# Fitting a nanobody to an ArsR family regulator

The target, an ArsR family transcriptional regulator from Tistrella, poses a problem of mixed chemistry. Its binding site lies largely on beta strands, where alanine and glycine sit among acidic, basic and other polar side chains. A binder has to cover the nonpolar surface while leaving the charged groups either a partner or access to water.

Target sequence: MTERDLTDRMDPAAGRRLAILRILIDQDGAANESVIGTNLWALQYRGLASAPDTVRADLDHLRDAGLVRTDWYRGMVMGAEITPRGRLYLRRQVPAVPGVAYPLIGD

Starting nanobody: QVQLVESGGGLVQPGGSLRLSCAASRSLSDFWRVGWYRQAPGKERESVASHYIDGDIEYADSVKGRFTISRDNAKNTVYLQMNSLKPEDTAVYYCTTIDGETFRVSWGQGTQVTVSS

Predicted structure:
């Protein structure tokens, strides 16, 4: 929550993971990996940055941090729902976590 | 695509009970999560109770011990039993689902619950 936290925001993976939380909000709280990937691509995360393996690794990271809940449809398609903690994170009401950019005020 | 129809809301005194019902137009086994959210005037929508396909159940801290979510798969119906109601439980209660395949979120139209003496 410092100037150094803003520097972490510029890390592409950390910024991408924050973007995933915002995408989930835009999707009424939940989305599968295909929807997440399409939205990341539209936000200029191109190539491997929006590929399924990258989205899945990002979702694992967010789940481990308690910011999303995940599951698999038939072992083939990953989906996610933002948690109450994830919503608080977007409002800066819980501490910053490693590897996820922290929202700026007015962001 | 799913239709969700809530019922059972109303006016009740503090300490009273209500049971909300949500009839779904599809099998409840199609949903990764069924649940209830609520929204009081001027406040953000909040999760109240969730029943996941694997059997996990989660409640908001403010309702634990007082509210019970259940389901009747034969009737495609989700219930919320609300006991020991308090004025702060006053809200519009929404049935909500997350599709198991697409993770698309769906909402009912809501049913008003008012707890007032």
């Amino acid at each position: 929550m410092t100037e150094r936290d803003l520097t972490d925001r510029m890390d592409p993976a950390a910024g991408r993971r924050l973007a995933i939380l915002r995408i989930l909000i835009d999707q009424d709280g939940a989305a599968n990996e295909s929807v997440i990937g399409t939205n990341l691509w539209a936000l200029q995360y191109r190539g491997l940055a929006s590929a399924p393996d990258t989205v899945r690794a990002d979702l694992d990271h967010l789940r481990d941090a308690g910011l999303v809940r995940t599951d698999w449809y038939r072992g083939m398609v990953m989906g996610a729902e933002i948690t109450p903690r994830g919503r608080l994170y977007l409002r800066r009401q819980v501490p910053a976590v490693p590897g996820v950019a922290y929202p700026l005020i007015g962001d | 695509q799913v239709q969700l129809v809530e019922s059972g809301g109303g006016l009740v005194q503090p300490g009273g009970s209500l049971r909300l019902s949500c009839a779904a137009s599809r099998s409840l086994s199609d949903f990764w999560r069924v649940g209830w959210y609520r929204q009081a005037p001027g406040k953000e929508r909040e999760s109240v109770a969730s029943h996941y396909i694997d059997g996990d159940i989660e409640y908001a801290d403010s309702v634990k011990g007082r509210f019970t979510i259940s389901r009747d798969n034969a009737k495609n119906t989700v219930y919320l039993q609300m006991n020991s109601l308090k004025p702060e439980d006053t809200a519009v209660y929404y049935c909500t689902t997350i599709d198991g395949e697409t993770f698309r979120v769906s909402w009912g139209q809501g049913t008003q619950v008012t707890v007032s003496s």

Every structure and binding outcome described here comes from computational prediction, and none has been measured. Residues are numbered sequentially along each chain, without an antibody numbering scheme. Each mutant is made from, and compared with, the parent sequence, meaning the best design up to that point.

## CDR3 and the target's strands

The first mutant carries F103->R in the binder's third hypervariable loop, CDR3. The original phenylalanine lies against target residues A31, N32, G79 and A80. The binder bearing this replacement is predicted to fall far short of the parent sequence, and it cannot be placed reliably on the target. A patch of mostly small residues probably suits a flat ring, while offering little to offset the cost of burying a charge.

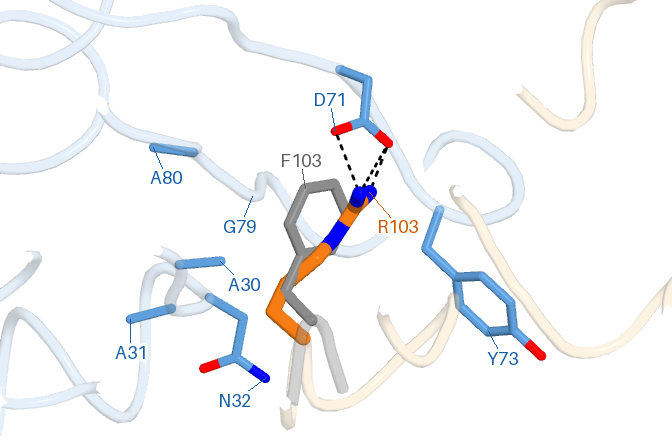
Binder replacement F103->R, with the old side chain gray, the new one orange and target residues, including A31, N32, G79 and A80, blue. Each close-up shows one of several predicted models, with close polar atoms joined by dashes; the text follows the consensus of the predictions, so the two can differ.

In D54->Q/E101->I, the binder gives up a CDR2 aspartate that grazes target R69 and a CDR3 glutamate that rests against target Y73. The model suggests that the pair leaves affinity lower than before, so neither is kept. I101 still meets target Y73, while Q54 finds no lasting contact. Losing negative charge near target R69 may matter, but the two effects cannot be separated.

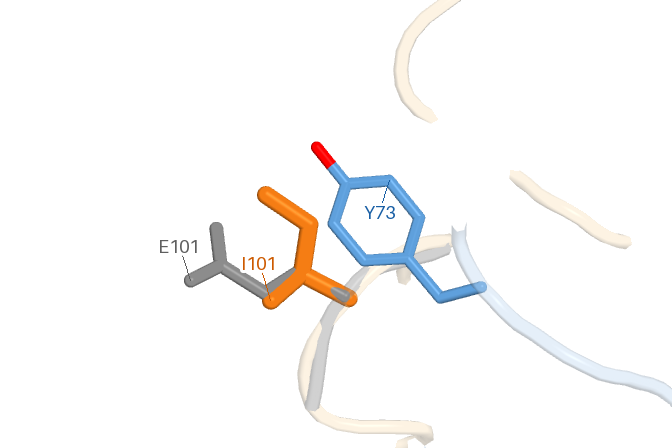
Binder replacement E101->I beside target Y73.

I98->H changes a CDR3 isoleucine that contacts target A30 and E81. This mutant's predicted grip is far looser than before, and no dependable complex emerges. Histidine is flat and polar, so it may be a poor substitute for branched hydrocarbon next to an alanine's methyl group.

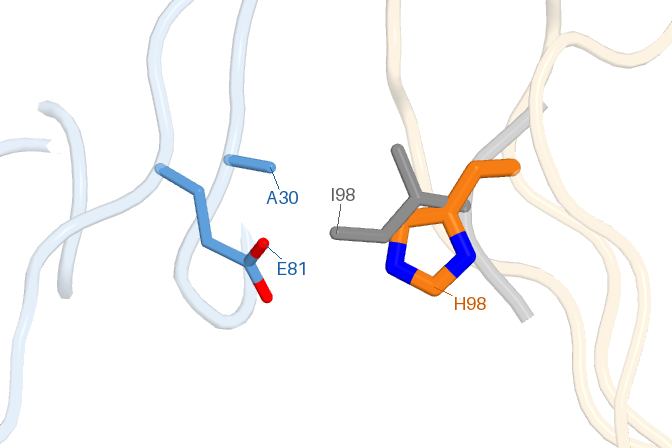
Binder replacement I98->H with target A30 and E81.

G100->R adds a long side chain where a CDR3 glycine only brushes target Y73. With it in place, computed binding is stronger than for the parent sequence, and the replacement is carried forward. The arginine now lies against target Y73. Arginine often pairs well with aromatic rings, through both its hydrocarbon stem and its flat cationic tip, and this added contact plausibly explains the gain.

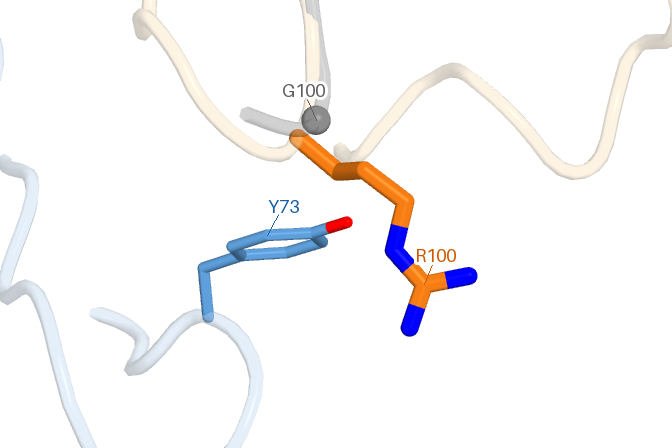
Binder replacement G100->R beside target Y73.

F103->N removes the binder ring that, in the new parent sequence, touches target D71 as well as A31, N32, G79 and A80. The predicted outcome is a large loss of affinity, with the binder's position left uncertain. Asparagine is neutral, so charge alone cannot explain this position's sensitivity. A small polar amide probably covers too little of the patch.

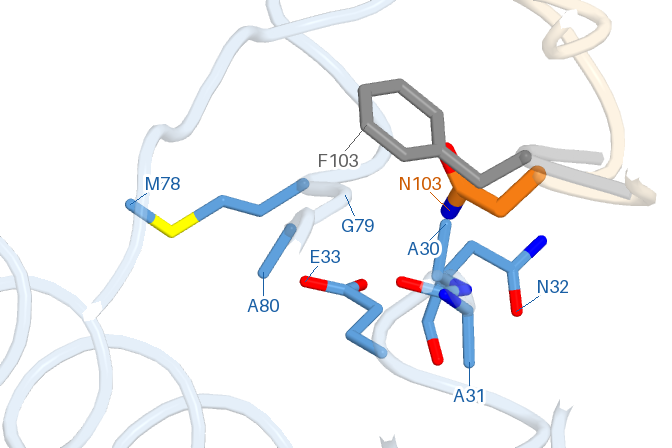
The F103->N mutant laid onto the parent's pose, near target A31, N32, G79 and A80.

The next mutant models T102->Q, at a CDR3 threonine that skims target A31 and N32. It appears to leave predicted binding about the same, and the parent sequence keeps its threonine. The glutamine makes only glancing contact with target N32, which suggests that neither polar side chain contributes much.

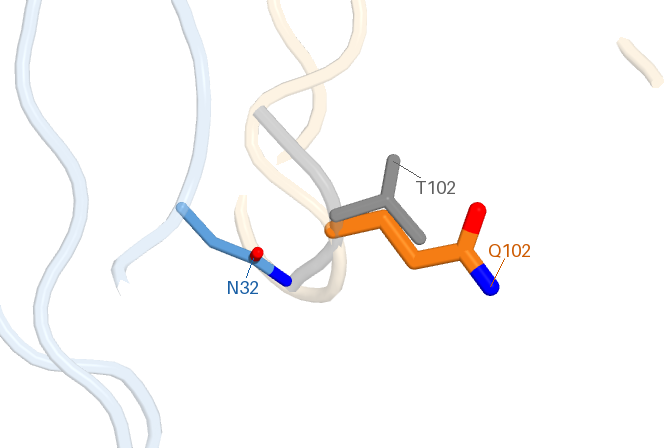
Binder replacement T102->Q near target N32.

## CDR1, CDR2 and CDR3 around the charged strand residues

D56->H/F103->T alters a CDR2 aspartate that forms a salt bridge with target R69, along with the ring over the target's alanine and glycine patch. The binder bearing both is predicted to do far worse than the parent sequence and has no well-defined placement. Histidine cannot supply the negative charge, and threonine is much smaller than phenylalanine. Given the single replacements at binder position 103, losing the ring could be enough, so little is learned about D56.

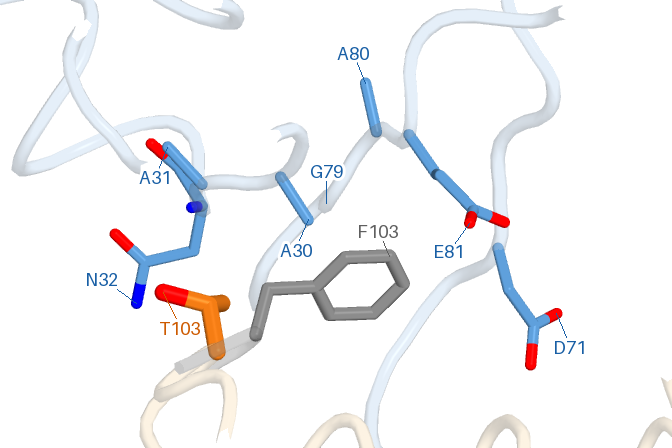
F103->T, with the mutant laid onto the parent's pose, near target A31, N32, D71, G79 and A80.

R33->Y replaces a CDR1 arginine that lies along target E81 and forms a salt bridge with it. The model suggests that affinity ends up far lower than before, and it yields no trustworthy arrangement of the two proteins. Tyrosine removes the charge pairing, and its rigid ring may also fit badly where a flexible chain lay.

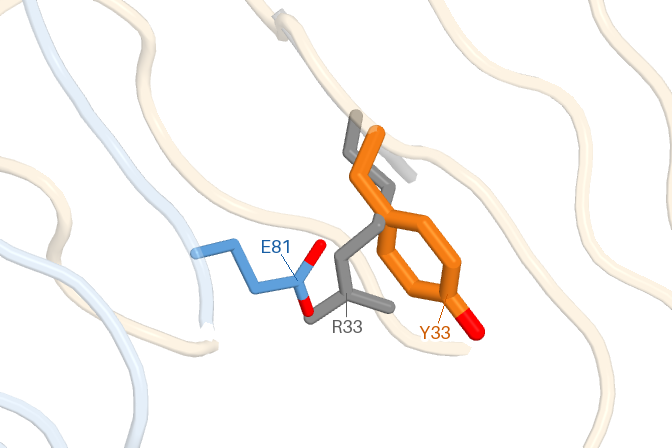
Binder replacement R33->Y beside target E81.

I53->S/F103->E combines a change at a CDR2 isoleucine, in marginal contact with target D71, with another at the ring covering target A31, N32, D71, G79 and A80. This mutant's grip is expected to be far looser, and its binding geometry is unresolved. Glutamate would bring a negative charge onto a largely uncharged patch near target D71, a likely penalty. The serine's share is unknown.

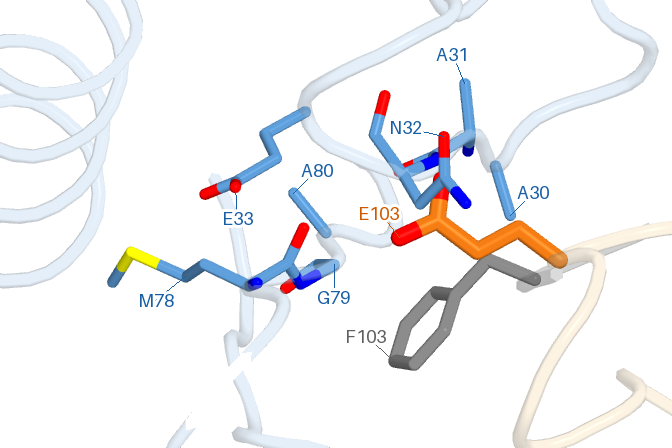
F103->E, with the mutant laid onto the parent's pose, near target A31, N32, G79 and A80.

W32->F changes a CDR1 tryptophan that contacts target R69, D71 and E81 and hydrogen-bonds to D71. With phenylalanine in place, modelled binding is stronger than for the parent sequence, so F32 joins R100 in the design. The new ring keeps contact with target R69 and D71, but gives up E81 and the hydrogen bond. The contacts alone do not explain the gain, though a smaller ring may settle more easily among these charged side chains.

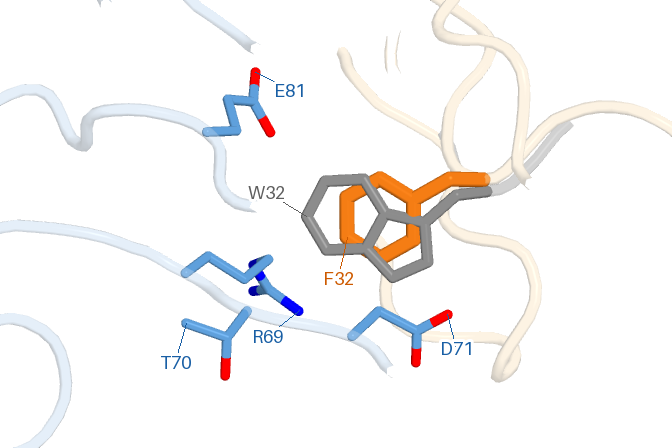
Binder replacement W32->F with target R69, T70, D71 and E81.

E101->W/F103->N changes two CDR3 residues. The glutamate touches target Y73 and, in this parent sequence, makes a backbone hydrogen bond to target N32, while the phenylalanine covers its usual patch. The prediction is a large loss of affinity, with no reliable bound structure. F103->N alone is already very damaging, and a tryptophan two positions away evidently does not make up for it.

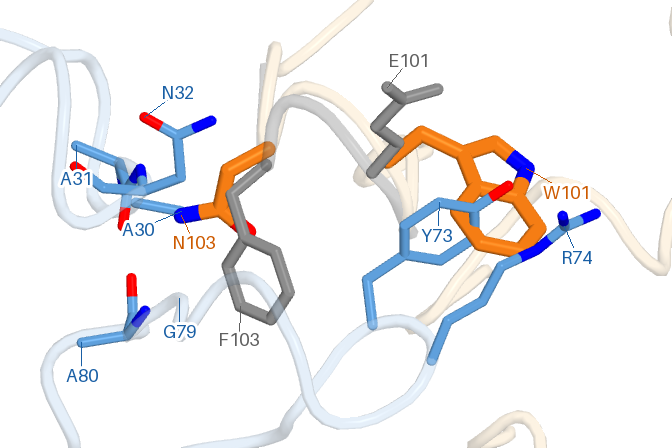
The E101->W/F103->N mutant laid onto the parent's pose, near target A31, N32, Y73, G79 and A80.

## The alanine and glycine patch and its surroundings

The mutant I98->L swaps the binder isoleucine against target A30 and E81 for its isomer. This appears to impair modelled binding, and isoleucine stays. Leucine reaches the same target residues, but binder V105 loses its contact with target A30. Leucine branches one carbon farther from the backbone, which may disturb how neighboring side chains share that alanine.

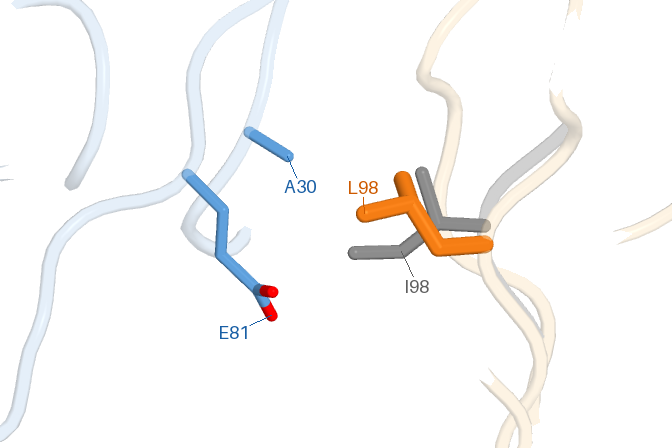
Binder replacement I98->L with target A30 and E81.

F103->L puts an aliphatic side chain in place of the ring on target A31, N32, D71, G79 and A80. The binder bearing it is predicted to trail the parent sequence by a wide margin. Leucine touches target A30, A31, N32 and G79, but misses D71 and A80. Elsewhere, binder F32 gains contact with target E81, and binder R100 forms a salt bridge with target D71. In exchange, the salt bridge from binder framework residue E44 to target R91 disappears, as does the contact of binder V105 with target A30. The interface seems to shift, suggesting that hydrophobicity cannot substitute for the ring's shape.

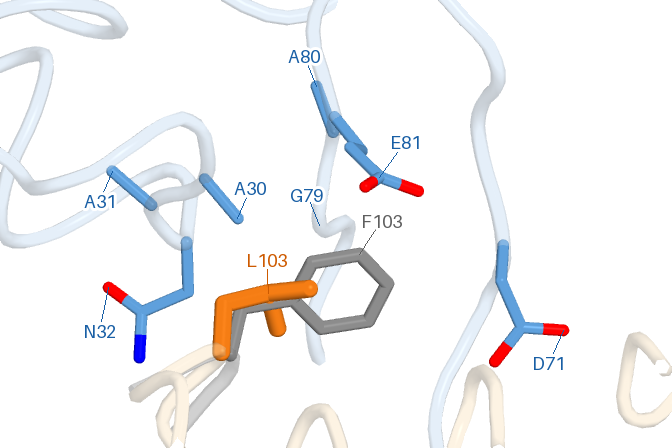
Binder replacement F103->L among target A30, A31, N32, D71, G79 and A80.

Y52->F/F103->S takes the hydroxyl from a CDR2 tyrosine, which touches target R69 and hydrogen-bonds to target E81, and the ring from the alanine and glycine patch. The model puts affinity far lower than before and cannot settle on a placement. Serine probably leaves the patch uncovered, which would mask any effect of the missing hydroxyl.

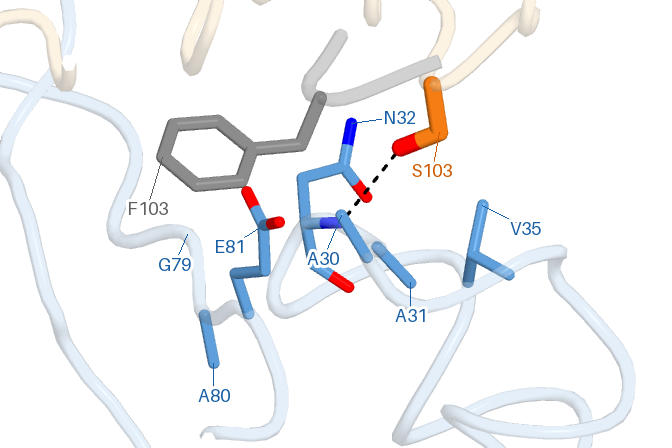
Binder replacement F103->S near target A31, N32, G79 and A80.

F103->Y adds a hydroxyl to the ring that contacts target A31, N32, D71, G79 and A80. This mutant's computed grip is far looser than before. Tyrosine retains most of those contacts, trading target D71 for A30, so they hardly account for the size of the loss. The hydroxyl may lack room, or may shed water without finding a partner. The parent sequence keeps phenylalanine.

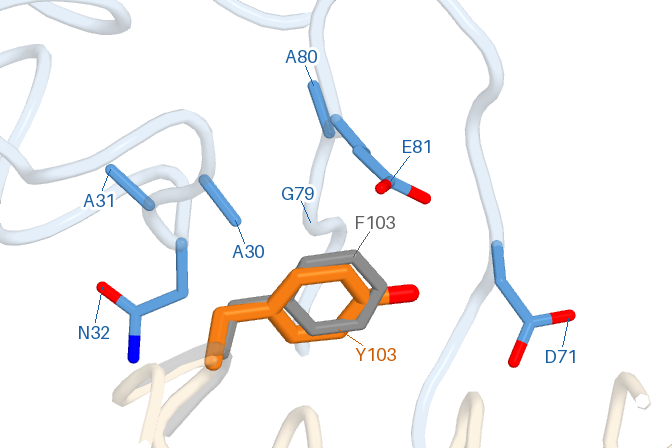
Binder replacement F103->Y among target A30, A31, N32, D71, G79 and A80.

E58->Y/I98->V replaces a CDR2 glutamate that forms a salt bridge with target R69 and shortens the isoleucine against target A30 and E81. With both in place, predicted binding is stronger than for the parent sequence, and both are carried forward. Y58 leaves the salt bridge behind and meets target P84 on a helix, while V98 touches target A30 alone. Binder E101 also loses its backbone hydrogen bond to target N32. Aromatic rings often sit well against proline, and valine preserves the branching near the backbone that leucine and histidine lack. Either feature could matter, but no mutant separates them.

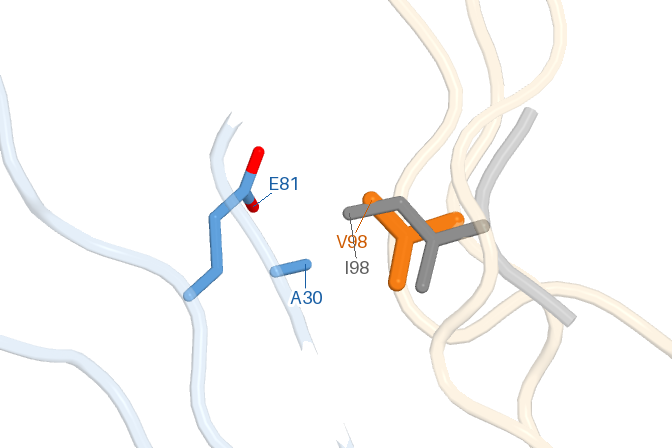
Binder replacement I98->V with target A30 and E81.

## Around target D28, D71 and E81

V105->R changes a CDR3 valine that rests on target D28 and A30. The expected outcome is a large loss of affinity. The arginine does contact target D28, hydrogen-bond to its backbone and form a salt bridge with target E81, and binder F103 gains contact with target A30. However, the new charge lies close to target R87, and binder W107 no longer rests against target D28. Repulsion and crowding probably outweigh the new bonds, which shows why a salt bridge must be judged with its surroundings.

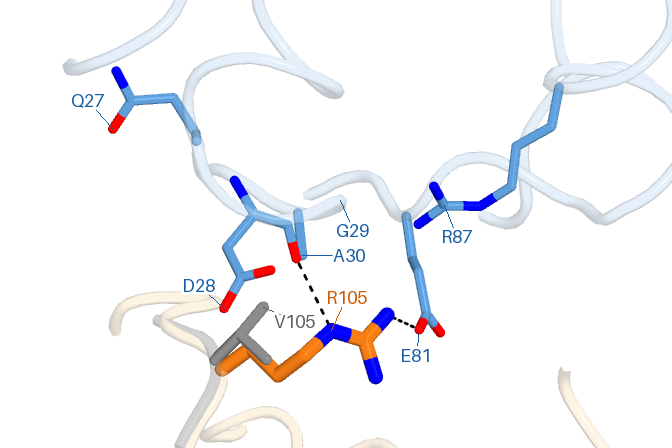
Binder replacement V105->R with target D28, A30, E81 and R87.

The mutant F32->L removes the CDR1 ring that contacts target R69 and D71. In the model, it appears to weaken binding, and it is not adopted. Leucine keeps only target D71. Binder R100 also loses target Y73, and binder F103 exchanges target A80 for M78. Together with the tryptophan result, this suggests that a single ring offers a useful balance of reach and compactness here.

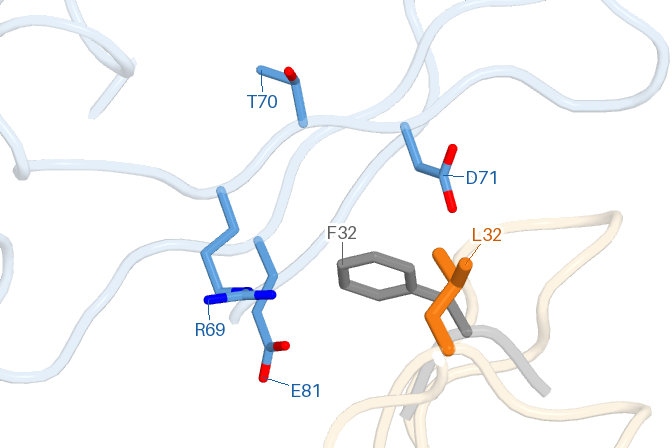
Binder replacement F32->L with target R69, T70, D71 and E81.

R33->L places a nonpolar side chain where the binder's arginine contacts and pairs its charge with target E81. The binder bearing it is predicted to underperform the parent sequence, which stays unchanged. Leucine still touches target E81, without the salt bridge. Binder Y52 gains contact and a hydrogen bond with that glutamate, and binder T102 gains a backbone hydrogen bond to target N32. These adjustments may partly compensate, consistent with a milder loss than for tyrosine at position 33.

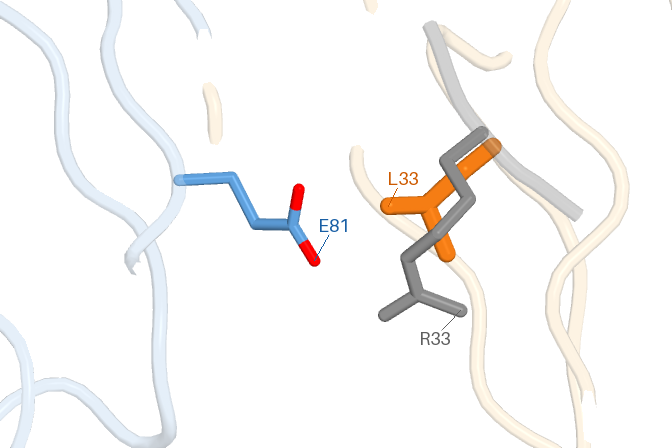
Binder replacement R33->L beside target E81.

## The whole interface

The best design carries W32->F/E58->Y/I98->V/G100->R. It is predicted to bind far better than the starting nanobody, and its interface is modelled with confidence.

Final sequence: QVQLVESGGGLVQPGGSLRLSCAASRSLSDFFRVGWYRQAPGKERESVASHYIDGDIYYADSVKGRFTISRDNAKNTVYLQMNSLKPEDTAVYYCTTVDRETFRVSWGQGTQVTVSS

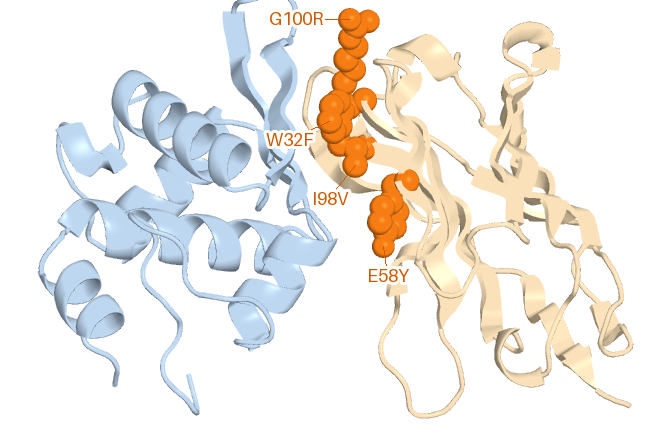
The final complex, with the target pale blue, the binder pale orange and the side chains that differ from the start shown as orange spheres.

Above all, the predictions favor phenylalanine at binder position 103, over target A31, N32, D71, G79 and A80. Every mutant that changes it fares far worse, even with leucine or tyrosine. Around target A30 they favor compact, beta-branched side chains: valine or isoleucine at binder position 98 and valine at 105.

In the rest of the binder, the predictions favor arginine at 33 to pair with target E81, phenylalanine at 32 against target R69 and D71, and arginine at 100 against target Y73. Tyrosine at 58, facing target P84, is supported only in combination with valine at 98. The final model also holds salt bridges from binder D56 and E44 to target R69 and R91, respectively, and contacts from binder Y52, E101 and W107, though no single replacement tests their worth.

The changes to avoid, by these predictions, are any of those tried at binder position 103, histidine or leucine at 98, loss of the positive charge at 33, and arginine at 105, close to target R87. At this site, the fit of a side chain appears to be a better guide than the number of polar bonds it adds.